The target is a transposase IS200-like domain-containing protein from the Microgenomates group, and the sequence used may be just one domain of it.

Target sequence: MPARNSRKIYYENGFYHVYNRGVEKRPIFEDQQDISVFLSYLKEYLSYRDDNLLLHKIGSGELTSKEKRDCVNRIQLNNFFNEISLLCYGLMPNHFHFLLRQEQERSMDILMNSLGTRYTMYFNKKYKRVGSLYQGVYKAVEVSSEEYLLYLSKYIHYQTLVINYPSSFEEYLGRRKTDWVNTDIILSYFSKANDANSYEAFVKGVDFEGLSLVKDLVLED

The site is largely helical. It offers the nonpolar side chains of the target's Leu55, Ile58, Val72 and Ile75, polar and charged groups including Arg49, Lys68, Gln76 and Arg106, and a loop running from Leu77 to Phe80.

The starting design, a 94-residue minibinder: MEFNFSFLNALSESDRMVFFSTFVLIVRKVRKGESDAEIQKFIDRAVKNFQDKDKRPALKKHFEELFEFAKKNRDDPAKLNRVLDDLRDAALGD

Predicted starting complex, target first:
Amino acid sequence: MPARNSRKIYYENGFYHVYNRGVEKRPIFEDQQDISVFLSYLKEYLSYRDDNLLLHKIGSGELTSKEKRDCVNRIQLNNFFNEISLLCYGLMPNHFHFLLRQEQERSMDILMNSLGTRYTMYFNKKYKRVGSLYQGVYKAVEVSSEEYLLYLSKYIHYQTLVINYPSSFEEYLGRRKTDWVNTDIILSYFSKANDANSYEAFVKGVDFEGLSLVKDLVLED
Amino acid sequence: MEFNFSFLNALSESDRMVFFSTFVLIVRKVRKGESDAEIQKFIDRAVKNFQDKDKRPALKKHFEELFEFAKKNRDDPAKLNRVLDDLRDAALGD
């Protein structure tokens, strides 16, 4: 059984369950635009960005003032390509879950704080709110065994299937190709040739004991 | 208070934008723990993006001072962010 590690010590190459929830369990995704905006931020954080090329373009004399401002704005956005591998995501009406590997120390904290701030600003502007969107600082729990890694991925994907909400399960099924979602680590444990031993079968199968263990890694409420 | 950004007034719009964007990247690299040698290589390359070739040596020196400041304050993000905000206002203010 993995130890319950709720301390905020984040290791290089460690795997983490990362999540947050709306204040008083309020919805944080109310329509498709909200989901698309949230996912567009993840895409920008986790996709390759050639900062040297952007700097060169700004100084080249070949861009309009607007185009230069766009390059400057892009550079101001954080980028974590090769610093964070996102293995799974699951979006629920009032919370989200990630399963990720932090390949560069400190990168996960910077990402999560930036994402929280940007999405809160978007949401508050759209819905004419002030103040915090989330209950508090994001939660991160180290995933210290292969068993917990696999069952957490199942939990994240299965939870969204029940209510037909977006998740990375589509990438695991091969229905969607997304360069910033790493499916290889988890899929390496499963068979492509035998449907009974496939990742899909694992996620959709009933396993109360495994699900019970993962349930304790999510907020008790 | 450690930095006076008035030198930016002598730069073109493009060179002010290059300066600001380069420091954003320096701060990020310091906070992520990139080596001093790699960050210095980045500074050396980034200086070549300035249109005003005559100012490149002075601007490089400014980056090296800012790099030392960022290293000294790597665990104080509020202080780093305040300097970035001041620079953004000085470089990008119309």

This binder meets the site mainly through its second helix. Each round alters the template, meaning the best design so far, and is compared with it. All structures and outcomes come from computational prediction, with no laboratory measurement behind them.

## Round 1: positions 13 and 42

Changing the binder's Glu13 to Phe and Phe42 to Trp is predicted to be tolerated, and the template stands. Phe13 gives up a salt bridge with the target's Lys68 and a hydrogen bond to Ser65. Trp42, on the third helix, still rests against the target's Leu55 and adds a hydrogen bond to Asn52, so gains and losses may cancel.

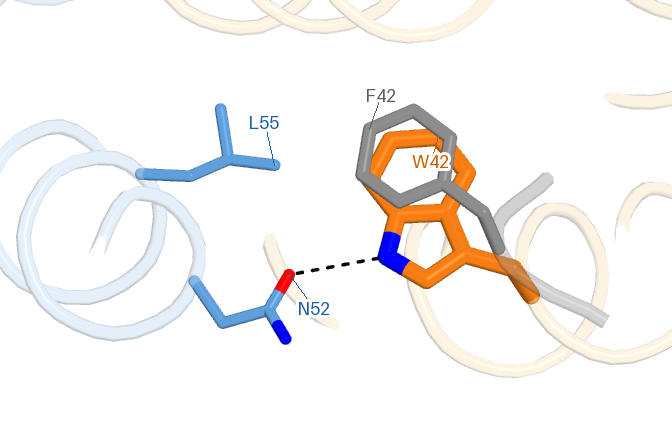
Phe42 to Trp beside the target's Asn52 and Leu55, with the old side chain gray, the new one orange and target residues blue. Throughout, dashed lines are the polar contacts of just the one model drawn; a bond that most other predictions lack is treated as absent in the text.

## Round 2: position 31

Arg31 to Ile, on the second helix, makes no appreciable difference to the prediction and is not kept. The arginine only grazes the target's Arg106. The isoleucine forms a hydrogen bond with it, but through its backbone, which requires no particular side chain.

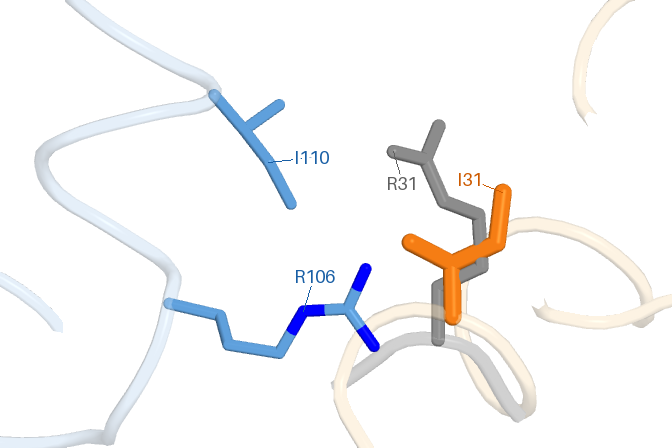
Arg31 to Ile with the target's Arg106 and Ile110.

## Round 3: positions 20 and 28

Phe20 to Tyr together with Arg28 to Gln is predicted to be advantageous, and this design becomes the template. Both lie on the second helix. Tyr20 preserves the ring's contact with the target's Val72 and Gln76 and adds a hydrogen bond to Gln76.

Arg28 bonds to the target backbone from Ile75 to Leu77, but brings its positive charge near the target's Arg49. Neutral Gln28 keeps the bond to Ile75 and lies against Asn78. The new bond, relief from repulsion, or both could account for the gain.

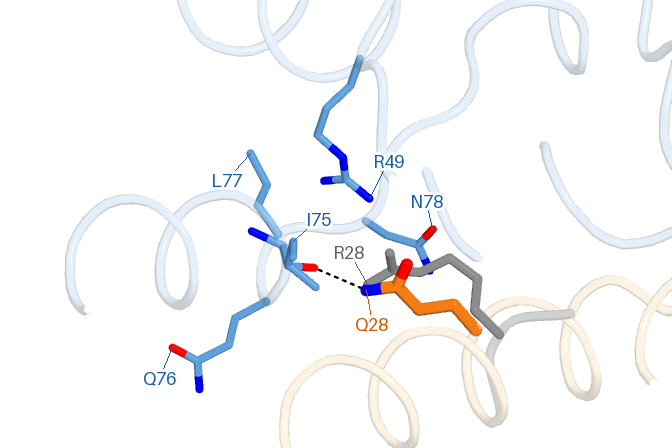
Arg28 to Gln with the target's Arg49 and the stretch from Ile75 to Asn78.

## Round 4: position 21

The calculation is indifferent to Ser21 to Ala, so serine stays. Either residue touches the target's Ile75 from the middle of the second helix, suggesting that a small side chain suffices and the hydroxyl adds little.

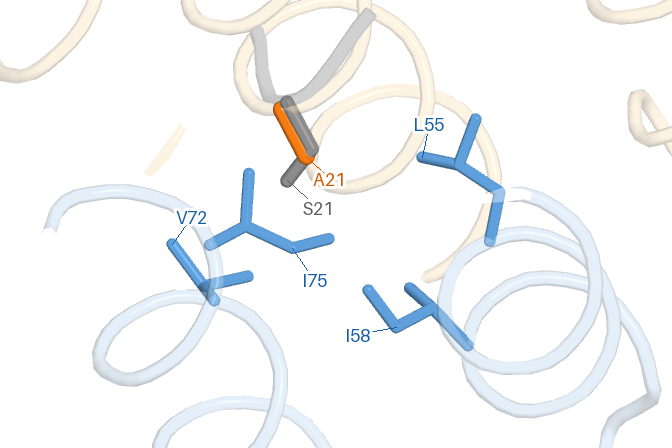
Ser21 to Ala among the target's Leu55, Ile58, Val72 and Ile75.

## Round 5: position 88

Arg88 to Gly, on the fifth helix, is predicted to be neutral and is set aside. Removing the side chain sacrifices a hydrogen bond to the target's Gln76, but also takes a positive charge away from its Arg69. These effects may offset each other.

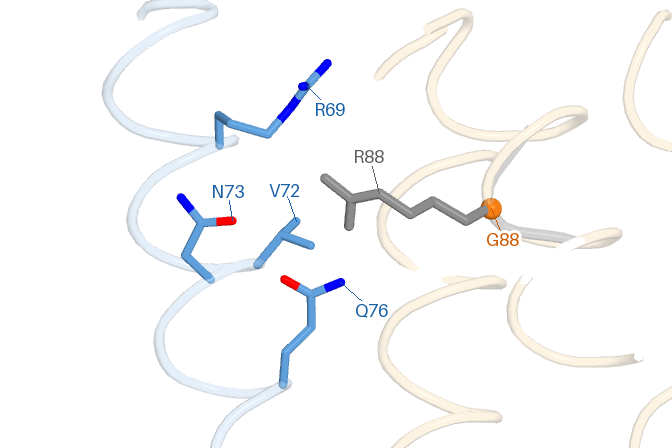
Arg88 to Gly opposite the target's Arg69, Val72, Asn73 and Gln76.

## Round 6: position 74

With Arg74 changed to Trp, the design is expected to be a stronger binder, and it takes over as the template. This loop position lies against the target's Arg106, where arginine pairs two positive charges. Tryptophan maintains the contact with an uncharged aromatic ring, generally a good partner for arginine, which plausibly explains the gain. The backbones of the binder's Val30 and Arg31 also pick up hydrogen bonds to Arg106, although its Asp75 loses a salt bridge there.

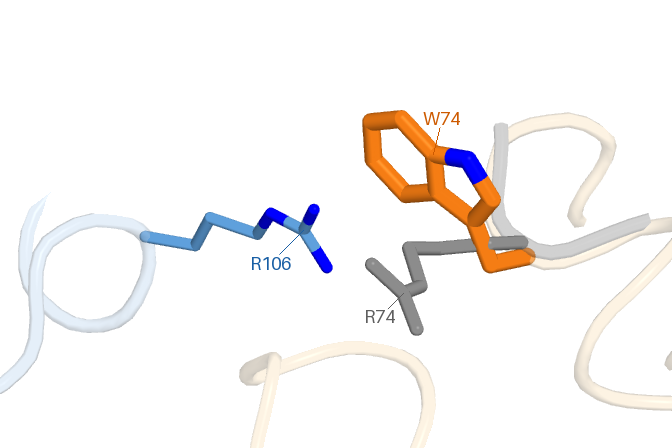
Arg74 to Trp next to the target's Arg106.

## Round 7: positions 20 and 32

Tyr20 to Ala with Lys32 to Ala is disfavored by the calculation, and the template is retained. Ala20 no longer reaches the target's Val72 or Gln76. Lys32, near the end of the second helix, hydrogen-bonds to the target's Asn78 and the Asn79 backbone, leans on Phe80 and forms a salt bridge with Glu83. Alanine merely touches Glu83. Either truncation could be responsible for the loss.

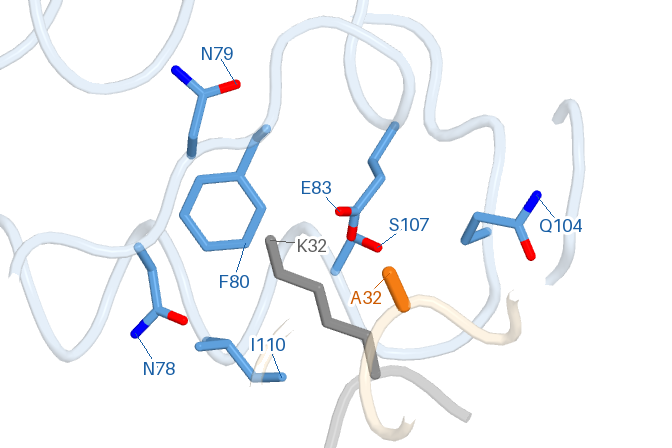
Lys32 to Ala with the target's Asn78, Asn79, Phe80, Glu83 and Gln104.

## Round 8: position 94

Asp94 to Tyr leaves the prediction essentially level and is not adopted. The binder's terminal residue loses its salt bridge with the target's Arg69, and tyrosine finds no lasting partner. An ion pair at a mobile chain end may be worth little.

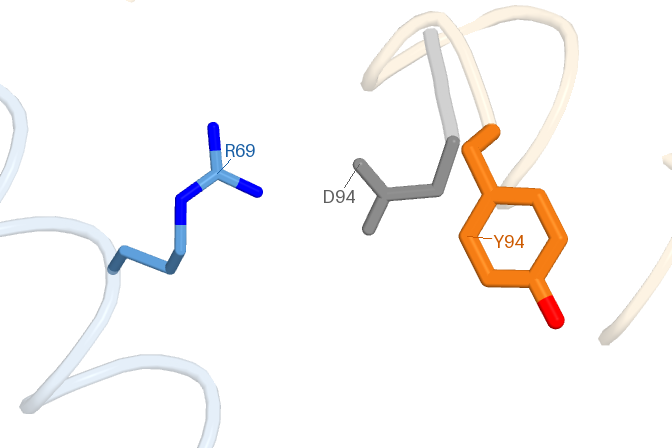
Asp94 to Tyr near the target's Arg69.

## Round 9: positions 14 and 88

Ser14 to Asn and Arg88 to Lys are predicted to be tolerated as a pair, without displacing the template. Asn14, early in the second helix, preserves a hydrogen bond to the target's Lys68 and trades one to the Ile58 backbone for contact with Gly59. Lys88 only brushes the target's Gln76, further evidence that arginine's bond there is dispensable.

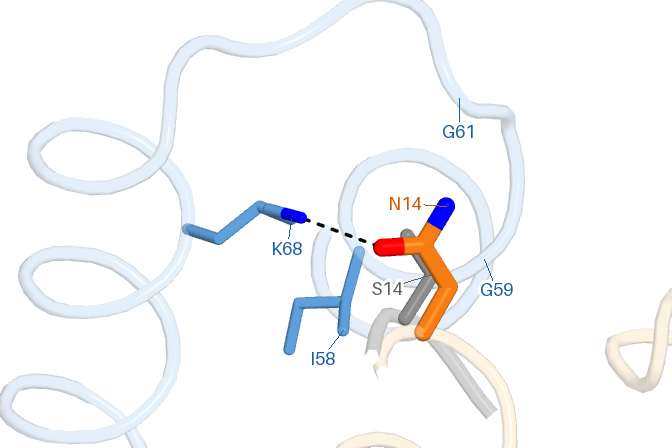
Ser14 to Asn with the target's Ile58, Gly59, Gly61 and Lys68.

## Round 10: positions 17 and 25

Met17 to Ile combined with Leu25 to His, both on the second helix, brings a large predicted loss and is dropped. Ile17 stays against the target's Lys68 but exchanges Val72 for Ile58. Leu25 nestles among the target's Asp51, Leu55 and Ile75, whereas histidine bonds to Asp51 and lets go of Leu55.

Nearby, the binder's Val24 leaves the target's Ile75, and its Gln28 loses the hydrogen bonds it makes in the template to Arg49 and the Ile75 backbone. A polar ring may unsettle this patch, though a contribution from Ile17 cannot be excluded.

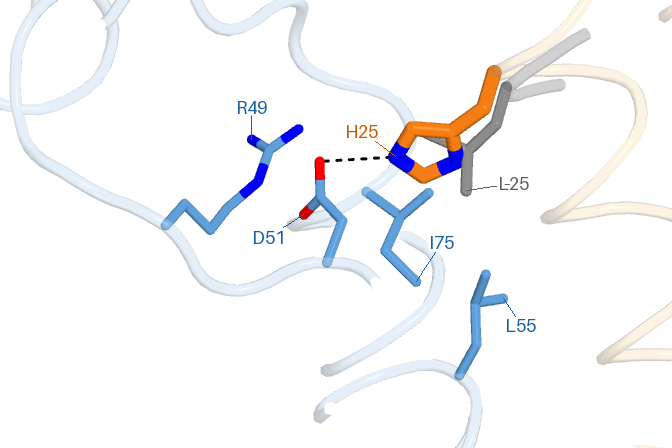
Leu25 to His among the target's Arg49, Asp51, Leu55 and Ile75.

## Round 11: positions 25 and 42

Leu25 to Ala with Phe42 to Trp is neither favored nor disfavored, so the template remains. Ala25 makes no persistent contact, while Trp42 continues to cover the target's Leu55. The binder's Gln28 loses its bond to the target's Arg49 but keeps the one to the Ile75 backbone. Leucine's contacts thus appear expendable, at least alongside Trp42, and their loss alone is unlikely to explain round 10.

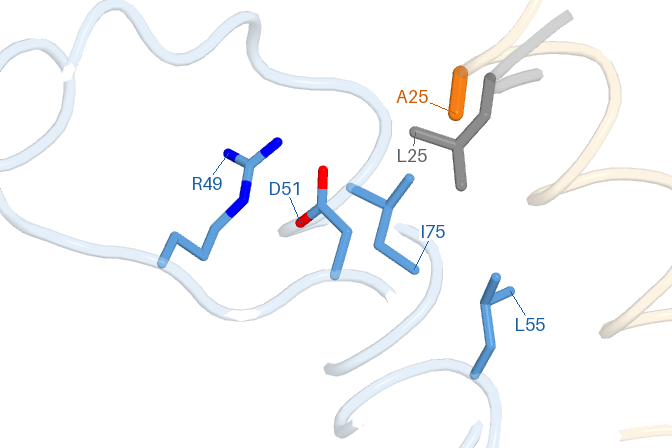
Leu25 to Ala facing the target's Arg49, Asp51, Leu55 and Ile75.

## Round 12: positions 28 and 74

Changing Gln28 to Asn and Trp74 to Arg is predicted to be severely damaging, and neither is carried forward. Asparagine, one methylene shorter than glutamine, still touches the target's Asn78 but bonds to neither Arg49 nor the Ile75 backbone. Arg74 again sets a positive charge beside the target's Arg106, and the backbone bonds from the binder's Val30 and Arg31 disappear. This reverses the gain of round 6, and the shorter amide probably adds to the cost.

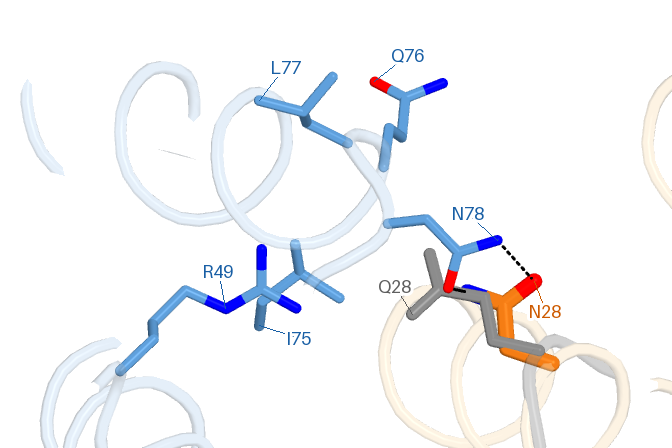
Gln28 to Asn with the target's Arg49 and residues Ile75 to Asn78.

## Round 13: positions 34 and 42

For Glu34 to Asp with Phe42 to Arg, the calculation finds little difference, and the template holds. Glu34, in a loop, sits near the target's similarly charged Glu83, while Asp34 hydrogen-bonds to Gln104 instead. Arg42 abandons the target's Leu55 and only skims Asp51 and Asn52. Either the changes compensate or neither matters much.

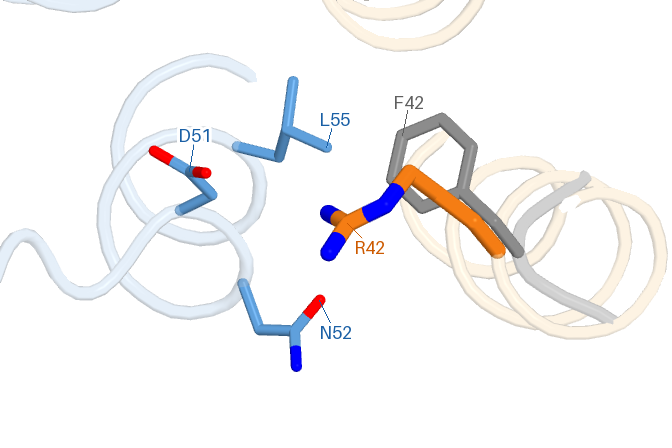
Phe42 to Arg near the target's Asp51, Asn52 and Leu55.

## Round 14: position 28

Gln28 to Leu is expected to give a weaker binder and is discarded. Leucine maintains contact with the target's Asn78 but has no polar group to offer Arg49 or the Ile75 backbone. The binder's Lys32 also loses its bond to Asn78. As a lone change, it points to the value of glutamine's amide.

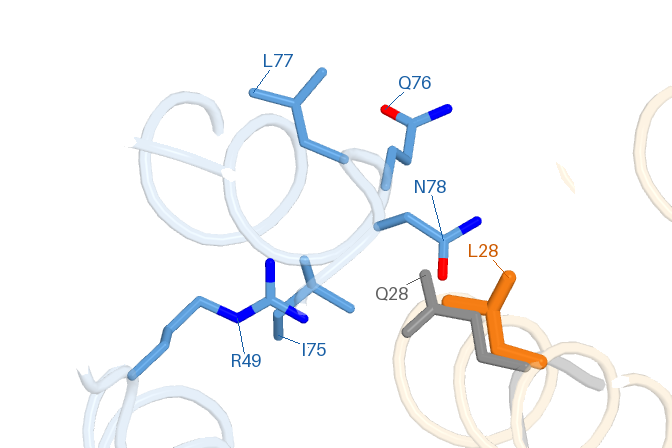
Gln28 to Leu beside the target's Arg49, Ile75, Gln76, Leu77 and Asn78.

## Round 15: position 17

Met17 to Glu is predicted to be tolerated, with no gain to carry forward. Glutamate gives up methionine's contact with the target's Val72 but adds a salt bridge to Lys68. The position apparently accepts either a nonpolar chain or a complementary charge.

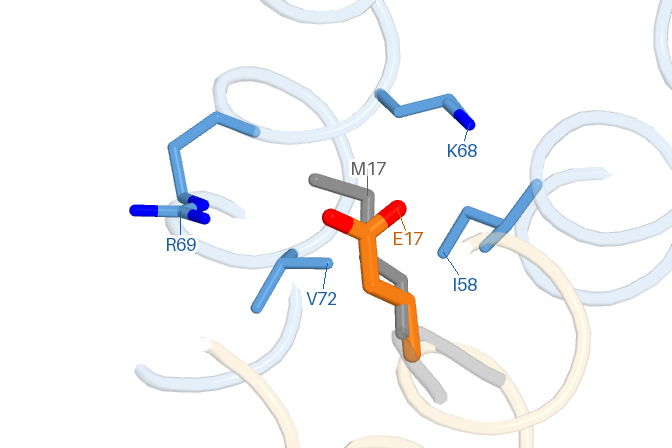
Met17 to Glu with the target's Ile58, Lys68, Arg69 and Val72.

## Round 16: position 28

The calculation strongly disfavors Gln28 to Val, leaving the template as it is. Short, branched and nonpolar, valine loses glutamine's hydrogen bonds and even the contact with the target's Asn78 that leucine retains. The binder's Val24 and Lys32 also release the target's Ile75 and Asn78, respectively. Both reach and polarity seem to matter here.

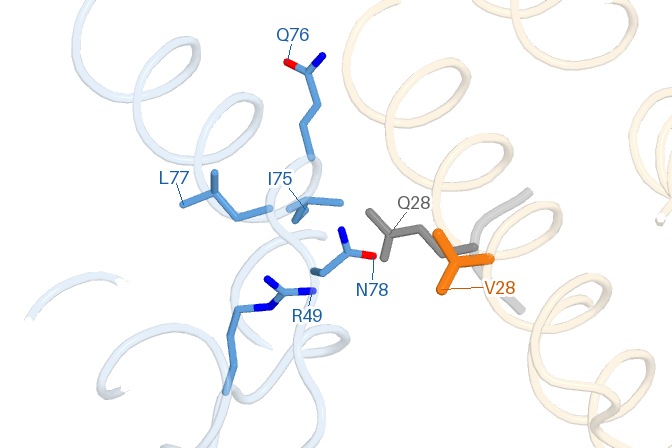
Gln28 to Val opposite the target's Arg49 and the segment from Ile75 to Asn78.

## What the target asks of a binder

The best design overall is the template from round 6, carrying Phe20 to Tyr, Arg28 to Gln and Arg74 to Trp. Its interface is modelled with confidence, and it is expected to be a much stronger binder than the starting design.

Final sequence: MEFNFSFLNALSESDRMVFYSTFVLIVQKVRKGESDAEIQKFIDRAVKNFQDKDKRPALKKHFEELFEFAKKNWDDPAKLNRVLDDLRDAALGD

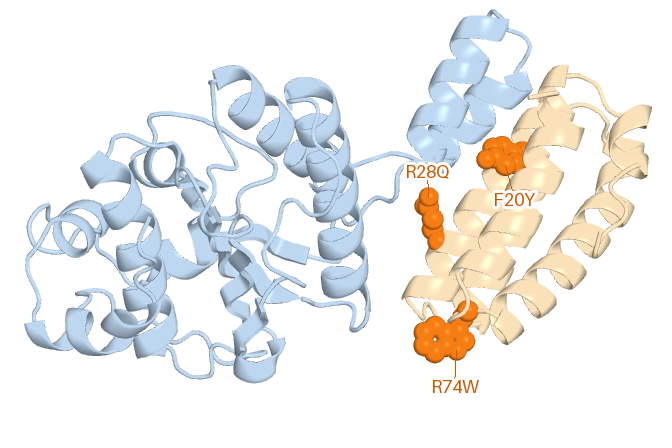
The whole final complex, with the target pale blue, the binder pale orange and the side chains that differ from the start as orange spheres.

The predictions favor glutamine at binder position 28, neutral and long enough to bond with the target's Arg49 and Ile75 backbone, and tryptophan at position 74 against the target's Arg106. They also support keeping the binder's Tyr20 over the target's Val72 and Gln76, and its Lys32 beside the target's Asn78 and Glu83, although these two are tested only in combinations.

Binder positions 13, 14, 21, 31, 34, 42, 88 and 94 appear to accept the substitutions tried, as do glutamate at 17 and alanine at 25, with little to gain. The predictions argue against short or nonpolar side chains at 28, arginine at 74, joint truncation of 20 and 32, and histidine at 25 paired with isoleucine at 17.